# Swapping side chains on a nanobody against an FxLYD domain protein

The surface this nanobody covered was mostly β-strand, lined with small alanine, valine, serine and threonine side chains and bordered by loops bearing arginine and asparagine. It belongs to an FxLYD domain-containing protein from Streptomycetaceae. All structures and outcomes here are model predictions, untested in the lab.

Target sequence: MTAGAADSGGRIPVDVTATNHGSDTADFTVAVDFQDASGNLLDATVASVDQVGAGQSKTVTVHSNRSLSGTVSVQVASALRH

Starting nanobody: QVQLVESGGGSVQAGGSLRLSCAASGSLSDLLIVGWFRQAPGKEREGVAALYIRLDYVYYADSVKGRFTVSLDNAKNTVYLQMNSLKPEDTALYYCAAILKEDYHPGRPGFDWYWGQGTQVTVSA

This is the structural model for those sequences.
Amino acid sequence: MTAGAADSGGRIPVDVTATNHGSDTADFTVAVDFQDASGNLLDATVASVDQVGAGQSKTVTVHSNRSLSGTVSVQVASALRH
Amino acid sequence: QVQLVESGGGSVQAGGSLRLSCAASGSLSDLLIVGWFRQAPGKEREGVAALYIRLDYVYYADSVKGRFTVSLDNAKNTVYLQMNSLKPEDTALYYCAAILKEDYHPGRPGFDWYWGQGTQVTVSA
């Protein structure tokens, strides 16, 4: 998962890659948390990575749902294969 | 669109508990994320918890982890924030916020939170 610099609106872009290790095409829902240096929660969003074929990887870009400034850490909090 | 109404705020002494409610105007299944945020006087609004509806998962800010718990009641379209072991630094206006499922589109540059009006929590030493 890769976070970029804030865009012109102050939103933080994040590239989310899902890899399907299963035998069937699957959809993935990924929880993405944005934190400051002190561990405060700045923002949260979801990335949907749909129609990932068996053995394949797919990348989507999502953005924070708020304008964020300062140091921002981004983490995958949880993911659901479905 | 969704409307969110918070309730359950009040005054308690340190060590006490409160349970906040966030009533949504529609089904909780229409939401992707429900967040609890707070804003103390002179400070910026900060998140305390994010409930990811589809994943049945809650992320907690470090400052509240172990003390606050998020739950929901689908029949009442309501999300709760149970706040235990309250401290004076938890004093703030608490907001419920949500991201709608229908607003999500792959590749869009983010979405907007729908905010409630807030409910005041005051914790005295």

Numbering runs sequentially along each chain, with no antibody scheme. The nanobody's CDR1 and CDR2 loops lay against the strands, while CDR3 reached the bordering loops. In each round, a script made one or two swaps in the parent sequence, meaning the best design so far.

## Round 1: Tyr57Arg/Phe111Tyr

Tyr57 in CDR2 rested on the target's Ala77 and Ser78. Phe111 in CDR3 leaned on target Asn65, and its backbone hydrogen-bonded to target Arg11 and Asn65.

The variant was inferior by the score. Arg57 touched only Ser78, while Tyr111 kept the backbone bonds but stopped packing against Asn65. A flexible arginine may cover small residues less well than a flat ring, though either swap could have been responsible.

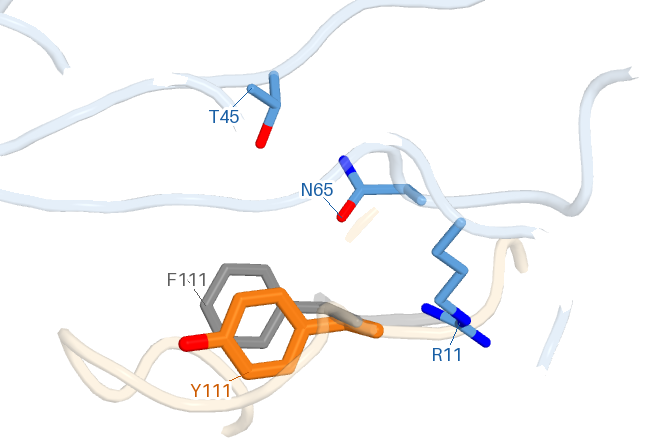
Phe111Tyr beside target Arg11, Thr45 and Asn65, with the old side chain in gray, the new one in orange and target residues in blue. Each close-up shows one of several predicted models, with close polar atoms joined by dashes; a bond that most other predictions lack is treated as absent in the text.

## Round 2: Tyr104Trp

Tyr104 in CDR3 lay against target Ser48 and hydrogen-bonded to its backbone.

With tryptophan there, the nanobody was expected to be a weaker binder. The larger ring still met Ser48, but the hydrogen bond disappeared. Tryptophan carries its donor in a different place from tyrosine's hydroxyl, which probably spoiled the geometry.

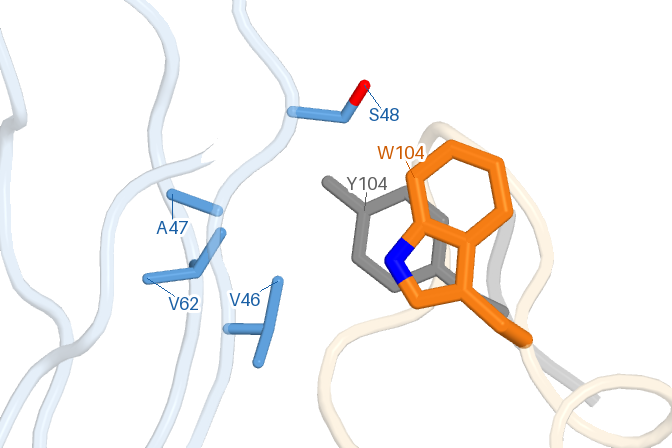
Tyr104Trp with target Val46, Ala47, Ser48 and Val62.

## Round 3: Phe111Leu

This swap replaced the ring that leaned on target Asn65 with a smaller, branched hydrocarbon.

The design was superior by the score and became the parent sequence. Leu111 retained the backbone bonds to target Arg11 and Asn65 without packing against Asn65. No new contact explained the gain, but a compact hydrophobic side chain may let the backbone settle more comfortably.

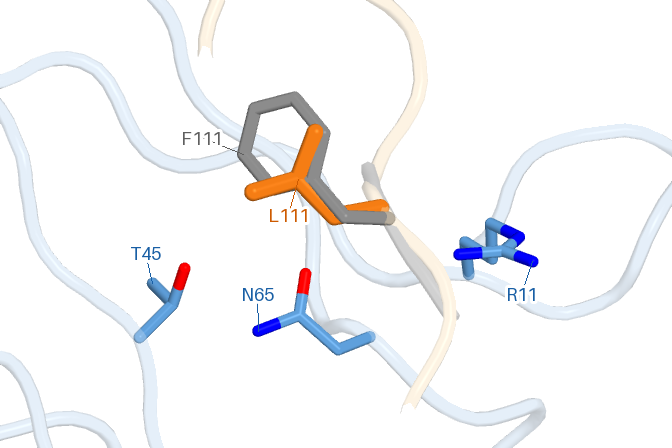
Phe111Leu near target Arg11, Thr45 and Asn65.

## Round 4: Tyr104Phe

In the new parent, Tyr104 touched target Ala47 and Ser48 and still bonded to the Ser48 backbone. Phenylalanine removed only its hydroxyl.

The result was expected to be a much weaker binder. Phe104 extended its packing to target Val46 but lost the hydrogen bond, and the binder's Arg108 lost a backbone bond to target His63. The hydroxyl apparently mattered more than the added packing.

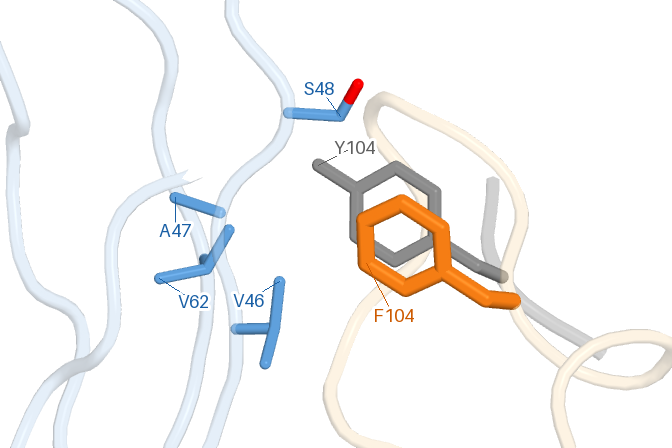
Tyr104Phe alongside target Val46, Ala47, Ser48 and Val62.

## Round 5: Arg54Val

Arg54 in CDR2 reached the target's last residue, His82, lying against it and forming a hydrogen bond.

By the score, valine was far inferior. It only grazed target Thr29 and Leu80. Short and nonpolar, it seemed to lack both the reach and the donor groups needed to engage His82.

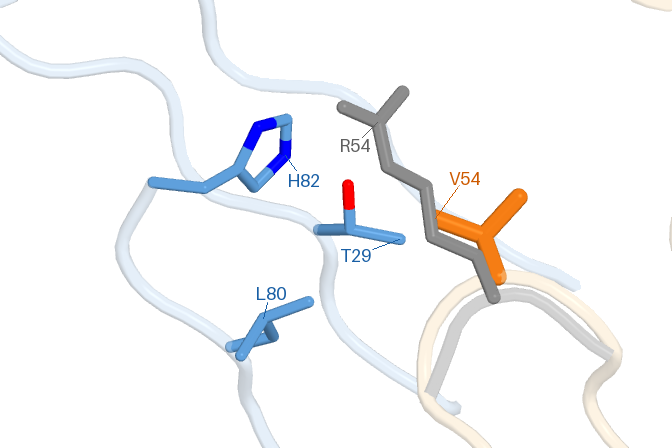
Arg54Val with target Thr29, Leu80 and His82.

## Round 6: Tyr52Arg

Tyr52 in CDR2 covered the target's Ala31, Ala44 and Val46, and hydrogen-bonded to target Asp33 and the backbone of target Val32.

Arginine made the design far inferior by the score. The complex could not be modelled with confidence, so its contacts were unknown. Although a positive charge might seem suited to Asp33, it was probably a poor substitute for a ring over this nonpolar patch.

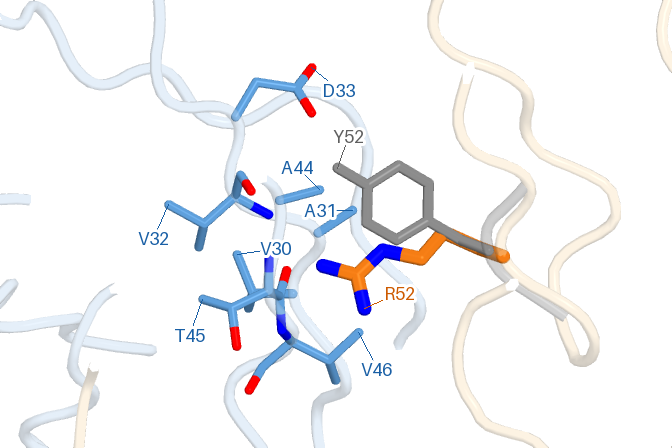
Tyr52Arg, with the variant laid onto the parent's pose, near target Ala31, Val32, Asp33, Ala44 and Val46.

## Round 7: Tyr104Asp/Arg108Ser

Both positions were in CDR3. Tyr104 met target Ala47 and Ser48, while Arg108 made a backbone hydrogen bond to target His63.

A weaker binder was expected from this pair. Neither new residue kept a stable contact with the target, and the binder's Tyr52 lost its bond to target Asp33. Shorter side chains may have left the loop unsupported, but their separate effects were unresolved.

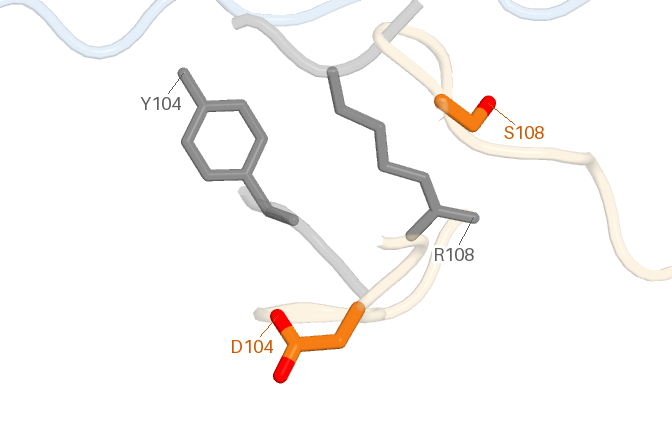
Tyr104Asp/Arg108Ser, with the old binder laid onto the new pose and no target residue close enough to draw.

## Round 8: Leu55Met/Pro109Leu

Leu55 in CDR2 nestled among the target's Thr29, Ser78, Ala79 and Leu80. Pro109 in CDR3 rested on target His63.

This combination proved inferior by the score. Met55 added target Ala31, and Leu109 formed backbone hydrogen bonds with His63, although the binder's Arg108 lost its own and Tyr104 left target Ala47. Replacing proline frees a backbone NH but also loosens a loop, and that flexibility, or methionine's, may have outweighed the new contacts.

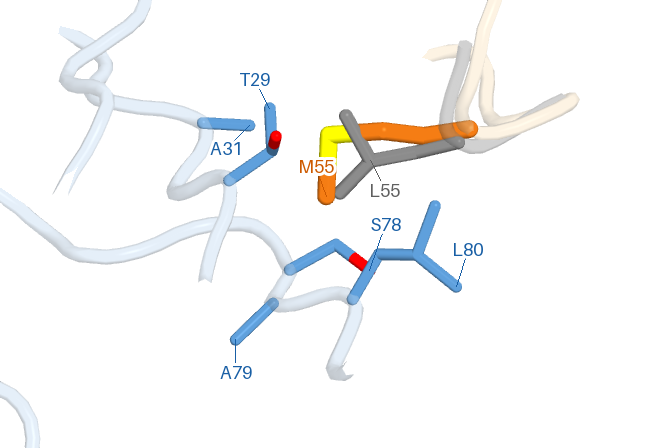
Leu55Met among target Thr29, Ala31, Ser78, Ala79 and Leu80.

## Round 9: Arg54Phe/Leu111Tyr

Arg54 held target His82, and Leu111 supplied backbone bonds to target Arg11 and Asn65.

The aromatic pair was expected to give a weaker binder. Phe54 lost His82 and just brushed target Leu80. Tyr111 kept its backbone bonds and packed against Asn65. Earlier single swaps suggested that both losing the arginine and restoring a ring at 111 could have contributed.

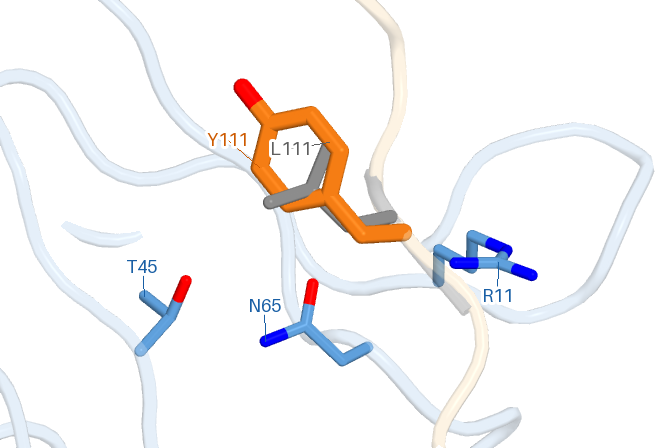
Leu111Tyr next to target Arg11, Thr45 and Asn65.

## Round 10: Val34Ile/Leu111Asn

Val34 in CDR1 had no consistent contact with the target, whereas Leu111 was bonded through its backbone to target Arg11 and Asn65.

The score placed this variant as far inferior. Ile34 remained out of contact, and Asn111 hardly met either partner. The binder's Tyr52 also lost its bond to target Val32. A polar side chain at 111 may have unsettled CDR3, or the bulkier Ile34 may have shifted the nanobody from within.

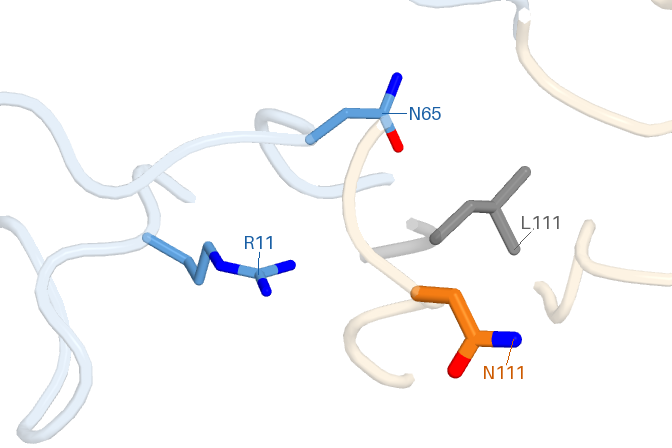
Leu111Asn with target Arg11 and Asn65.

## Round 11: Arg54Leu/Pro109Thr

These swaps replaced two histidine contacts: Arg54 with target His82, and Pro109 with target His63.

The design was expected to be a weaker binder. Thr109 still lay against His63, but Leu54 settled on target Thr29 and left His82. The missing hydrogen bond fitted the other swaps at 54, though losing proline's rigidity could also have mattered.

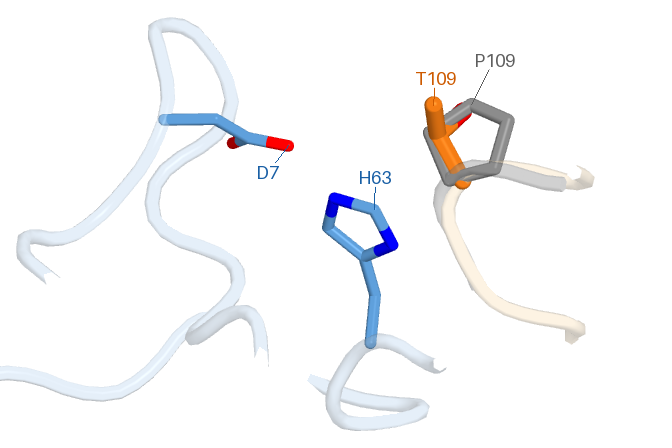
Pro109Thr near target Asp7 and His63.

## Round 12: Leu55Phe/Tyr59Ser

Leu55 sat among target Thr29, Ser78, Ala79 and Leu80. Tyr59, also in CDR2, lay over target Asp33 and Leu41 and hydrogen-bonded to target Gln35.

This design was expected to be a stronger binder, and both swaps entered the parent sequence. Phe55 additionally reached target Val30, Ala31 and Val46. Ser59 traded tyrosine's contacts for a hydrogen bond to Asp33, and the binder's framework residue Asp62 gained a backbone bond with target Gly39. The smaller serine may have allowed a closer approach, but this round alone could not assign the credit.

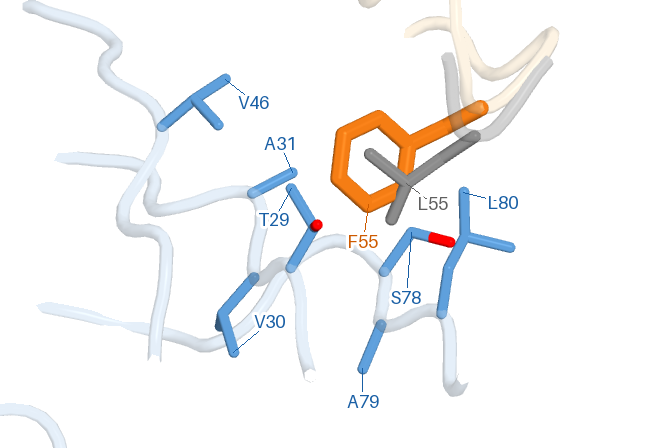
Leu55Phe among target Thr29, Val30, Ala31, Val46, Ser78, Ala79 and Leu80.

## Round 13: Ile33Leu/Tyr52Gly

Ile33 in CDR1 lay along target Ala44, Thr45 and Val46. Tyr52 shared that patch and bonded to target Val32 and Asp33.

Together the swaps were far inferior by the score. Leu33 lost Ala44, Gly52 made no lasting contact, and the binder's Arg54 lost its bond to target His82. Removing the tyrosine probably left a gap in the interface, although Leu33 was never tested alone.

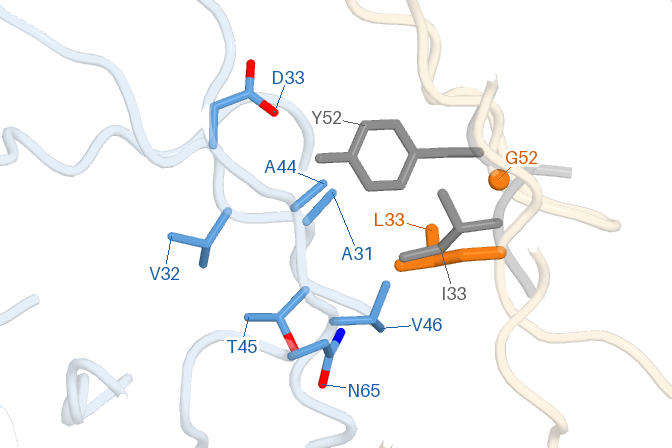
Ile33Leu/Tyr52Gly with target Ala31, Val32, Asp33, Ala44, Thr45 and Val46.

## Round 14: Leu111Ile

Leu111, with its backbone bonds to target Arg11 and Asn65, was exchanged for its isomer.

The two designs were about level by the score, so leucine stayed. Ile111 preserved both bonds, and the binder's Arg108 and Gly110 gained backbone bonds to the target without evident benefit. Hydrocarbon of this size seemed to suit the position, wherever it branched.

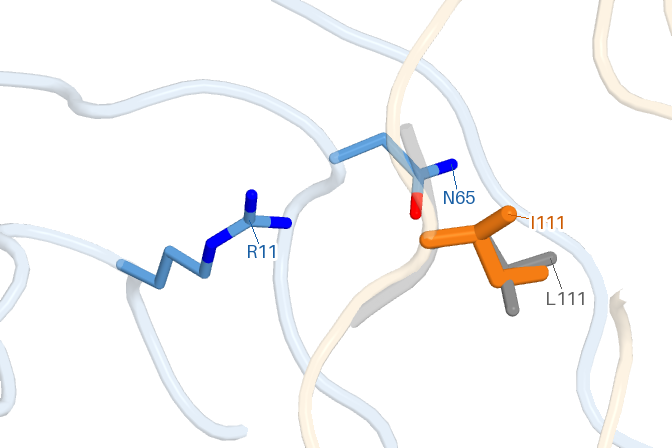
Leu111Ile beside target Arg11 and Asn65.

## Round 15: Tyr52Asn

In this parent, Tyr52 touched target Ala31, Ala44, Val46 and Ala77, and bonded to target Val32 and Asp33.

A much weaker binder was expected with asparagine, and no reliable arrangement of the complex emerged. An amide can form hydrogen bonds, but it presumably offered neither tyrosine's reach nor its broad nonpolar face.

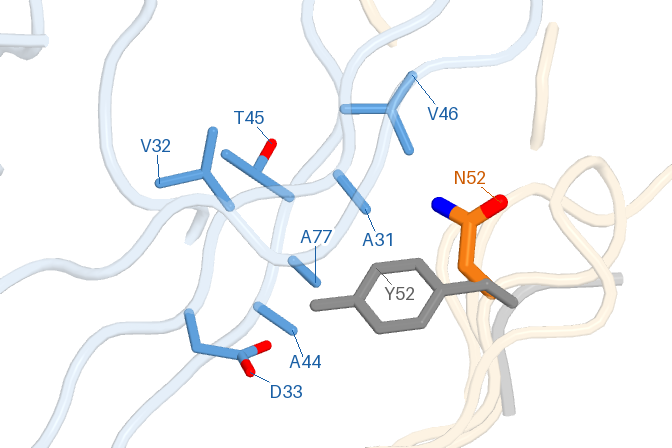
Tyr52Asn near target Ala31, Val32, Asp33, Ala44, Val46 and Ala77.

## Round 16: Phe55Leu

Phe55 spread from target Thr29, Val30 and Ala31 across to Val46, Ser78, Ala79 and Leu80. This swap restored the original leucine while retaining Ser59.

The variant was superior by the score and became the parent sequence. Leu55 gave up Val30 and Val46 but kept the rest, suggesting that the ring had been a little bulky for the site. The design now differed from the round 3 parent only by Tyr59Ser, which pointed to serine as the source of the gain in round 12.

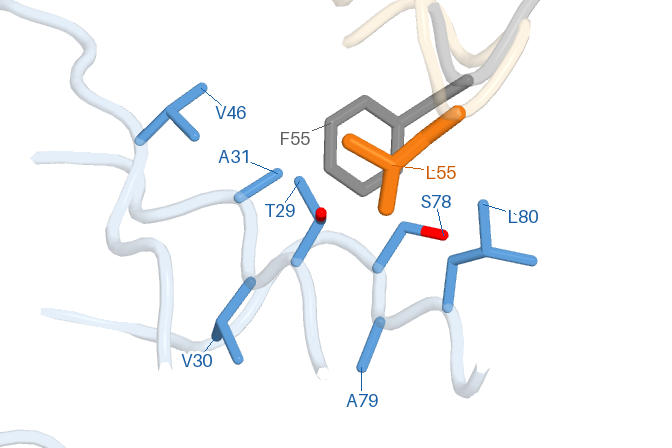
Phe55Leu with target Thr29, Val30, Ala31, Val46, Ser78, Ala79 and Leu80.

## Round 17: Ile99Trp

Ile99 in CDR3 rested against target Asn65.

Tryptophan was expected to make a far weaker binder. It added a hydrogen bond to Asn65, but the binder's Leu111 lost its backbone bond to that residue, and Asp112 lost its salt bridge with target Arg11. The large ring probably displaced that stretch of CDR3.

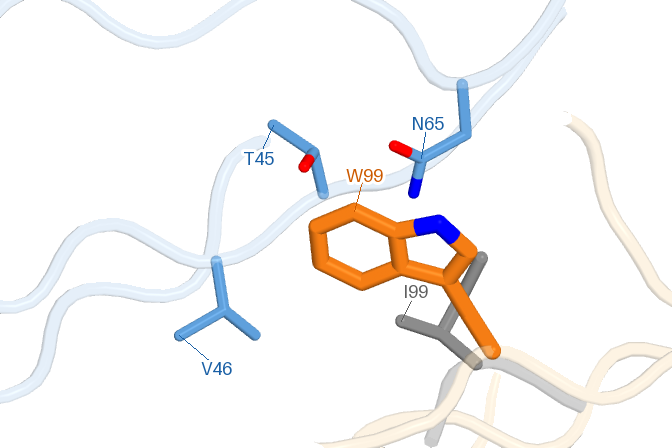
Ile99Trp beside target Thr45, Val46 and Asn65.

## The best design

The round 16 design was the best overall. Carrying just Tyr59Ser/Phe111Leu, it was far superior to the start by the score, and its interface was predicted with confidence.

Final nanobody: QVQLVESGGGSVQAGGSLRLSCAASGSLSDLLIVGWFRQAPGKEREGVAALYIRLDYVSYADSVKGRFTVSLDNAKNTVYLQMNSLKPEDTALYYCAAILKEDYHPGRPGLDWYWGQGTQVTVSA

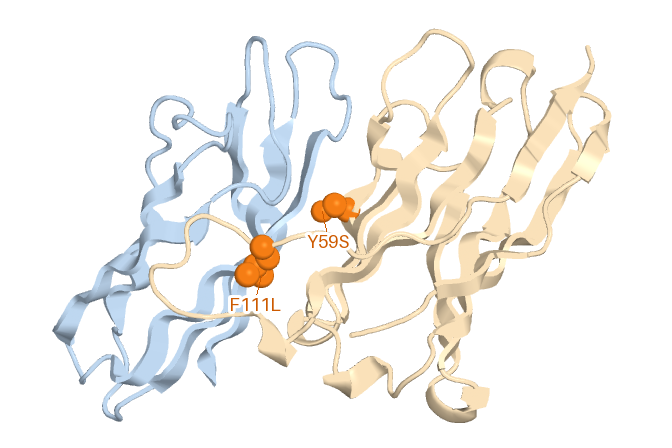
The whole final complex, with the target in pale blue, the binder in pale orange and the side chains that differ from the start as orange spheres.

## What this target wants from a binder

On the strands, the predictions favored tyrosine at binder position 52, covering target Ala31, Ala44 and Val46 while bonding to Val32 and Asp33. They also favored a long hydrogen-bonding arginine at 54 for target His82, leucine over phenylalanine at 55, and a small serine at 59 for target Asp33. The binder's Ile33 and Tyr57 added packing, though neither was tested alone.

In CDR3, they favored tyrosine at 104 for the target's Ser48 backbone, isoleucine over tryptophan at 99, and leucine or isoleucine at 111, whose backbone held target Arg11 and Asn65. The binder's Asp112 paired with Arg11, and Trp113 bonded to target Asp43 while packing against Ala44, Asn65 and Arg66. Neither was varied, nor was framework Gly47, which bonded to the backbone of target Leu41.

The predictions argued against replacing either tyrosine at 52 or 104, putting nonpolar residues at 54, or placing rings at 55, 99 or 111. Extra contacts were an unreliable guide, and both retained swaps made a side chain smaller.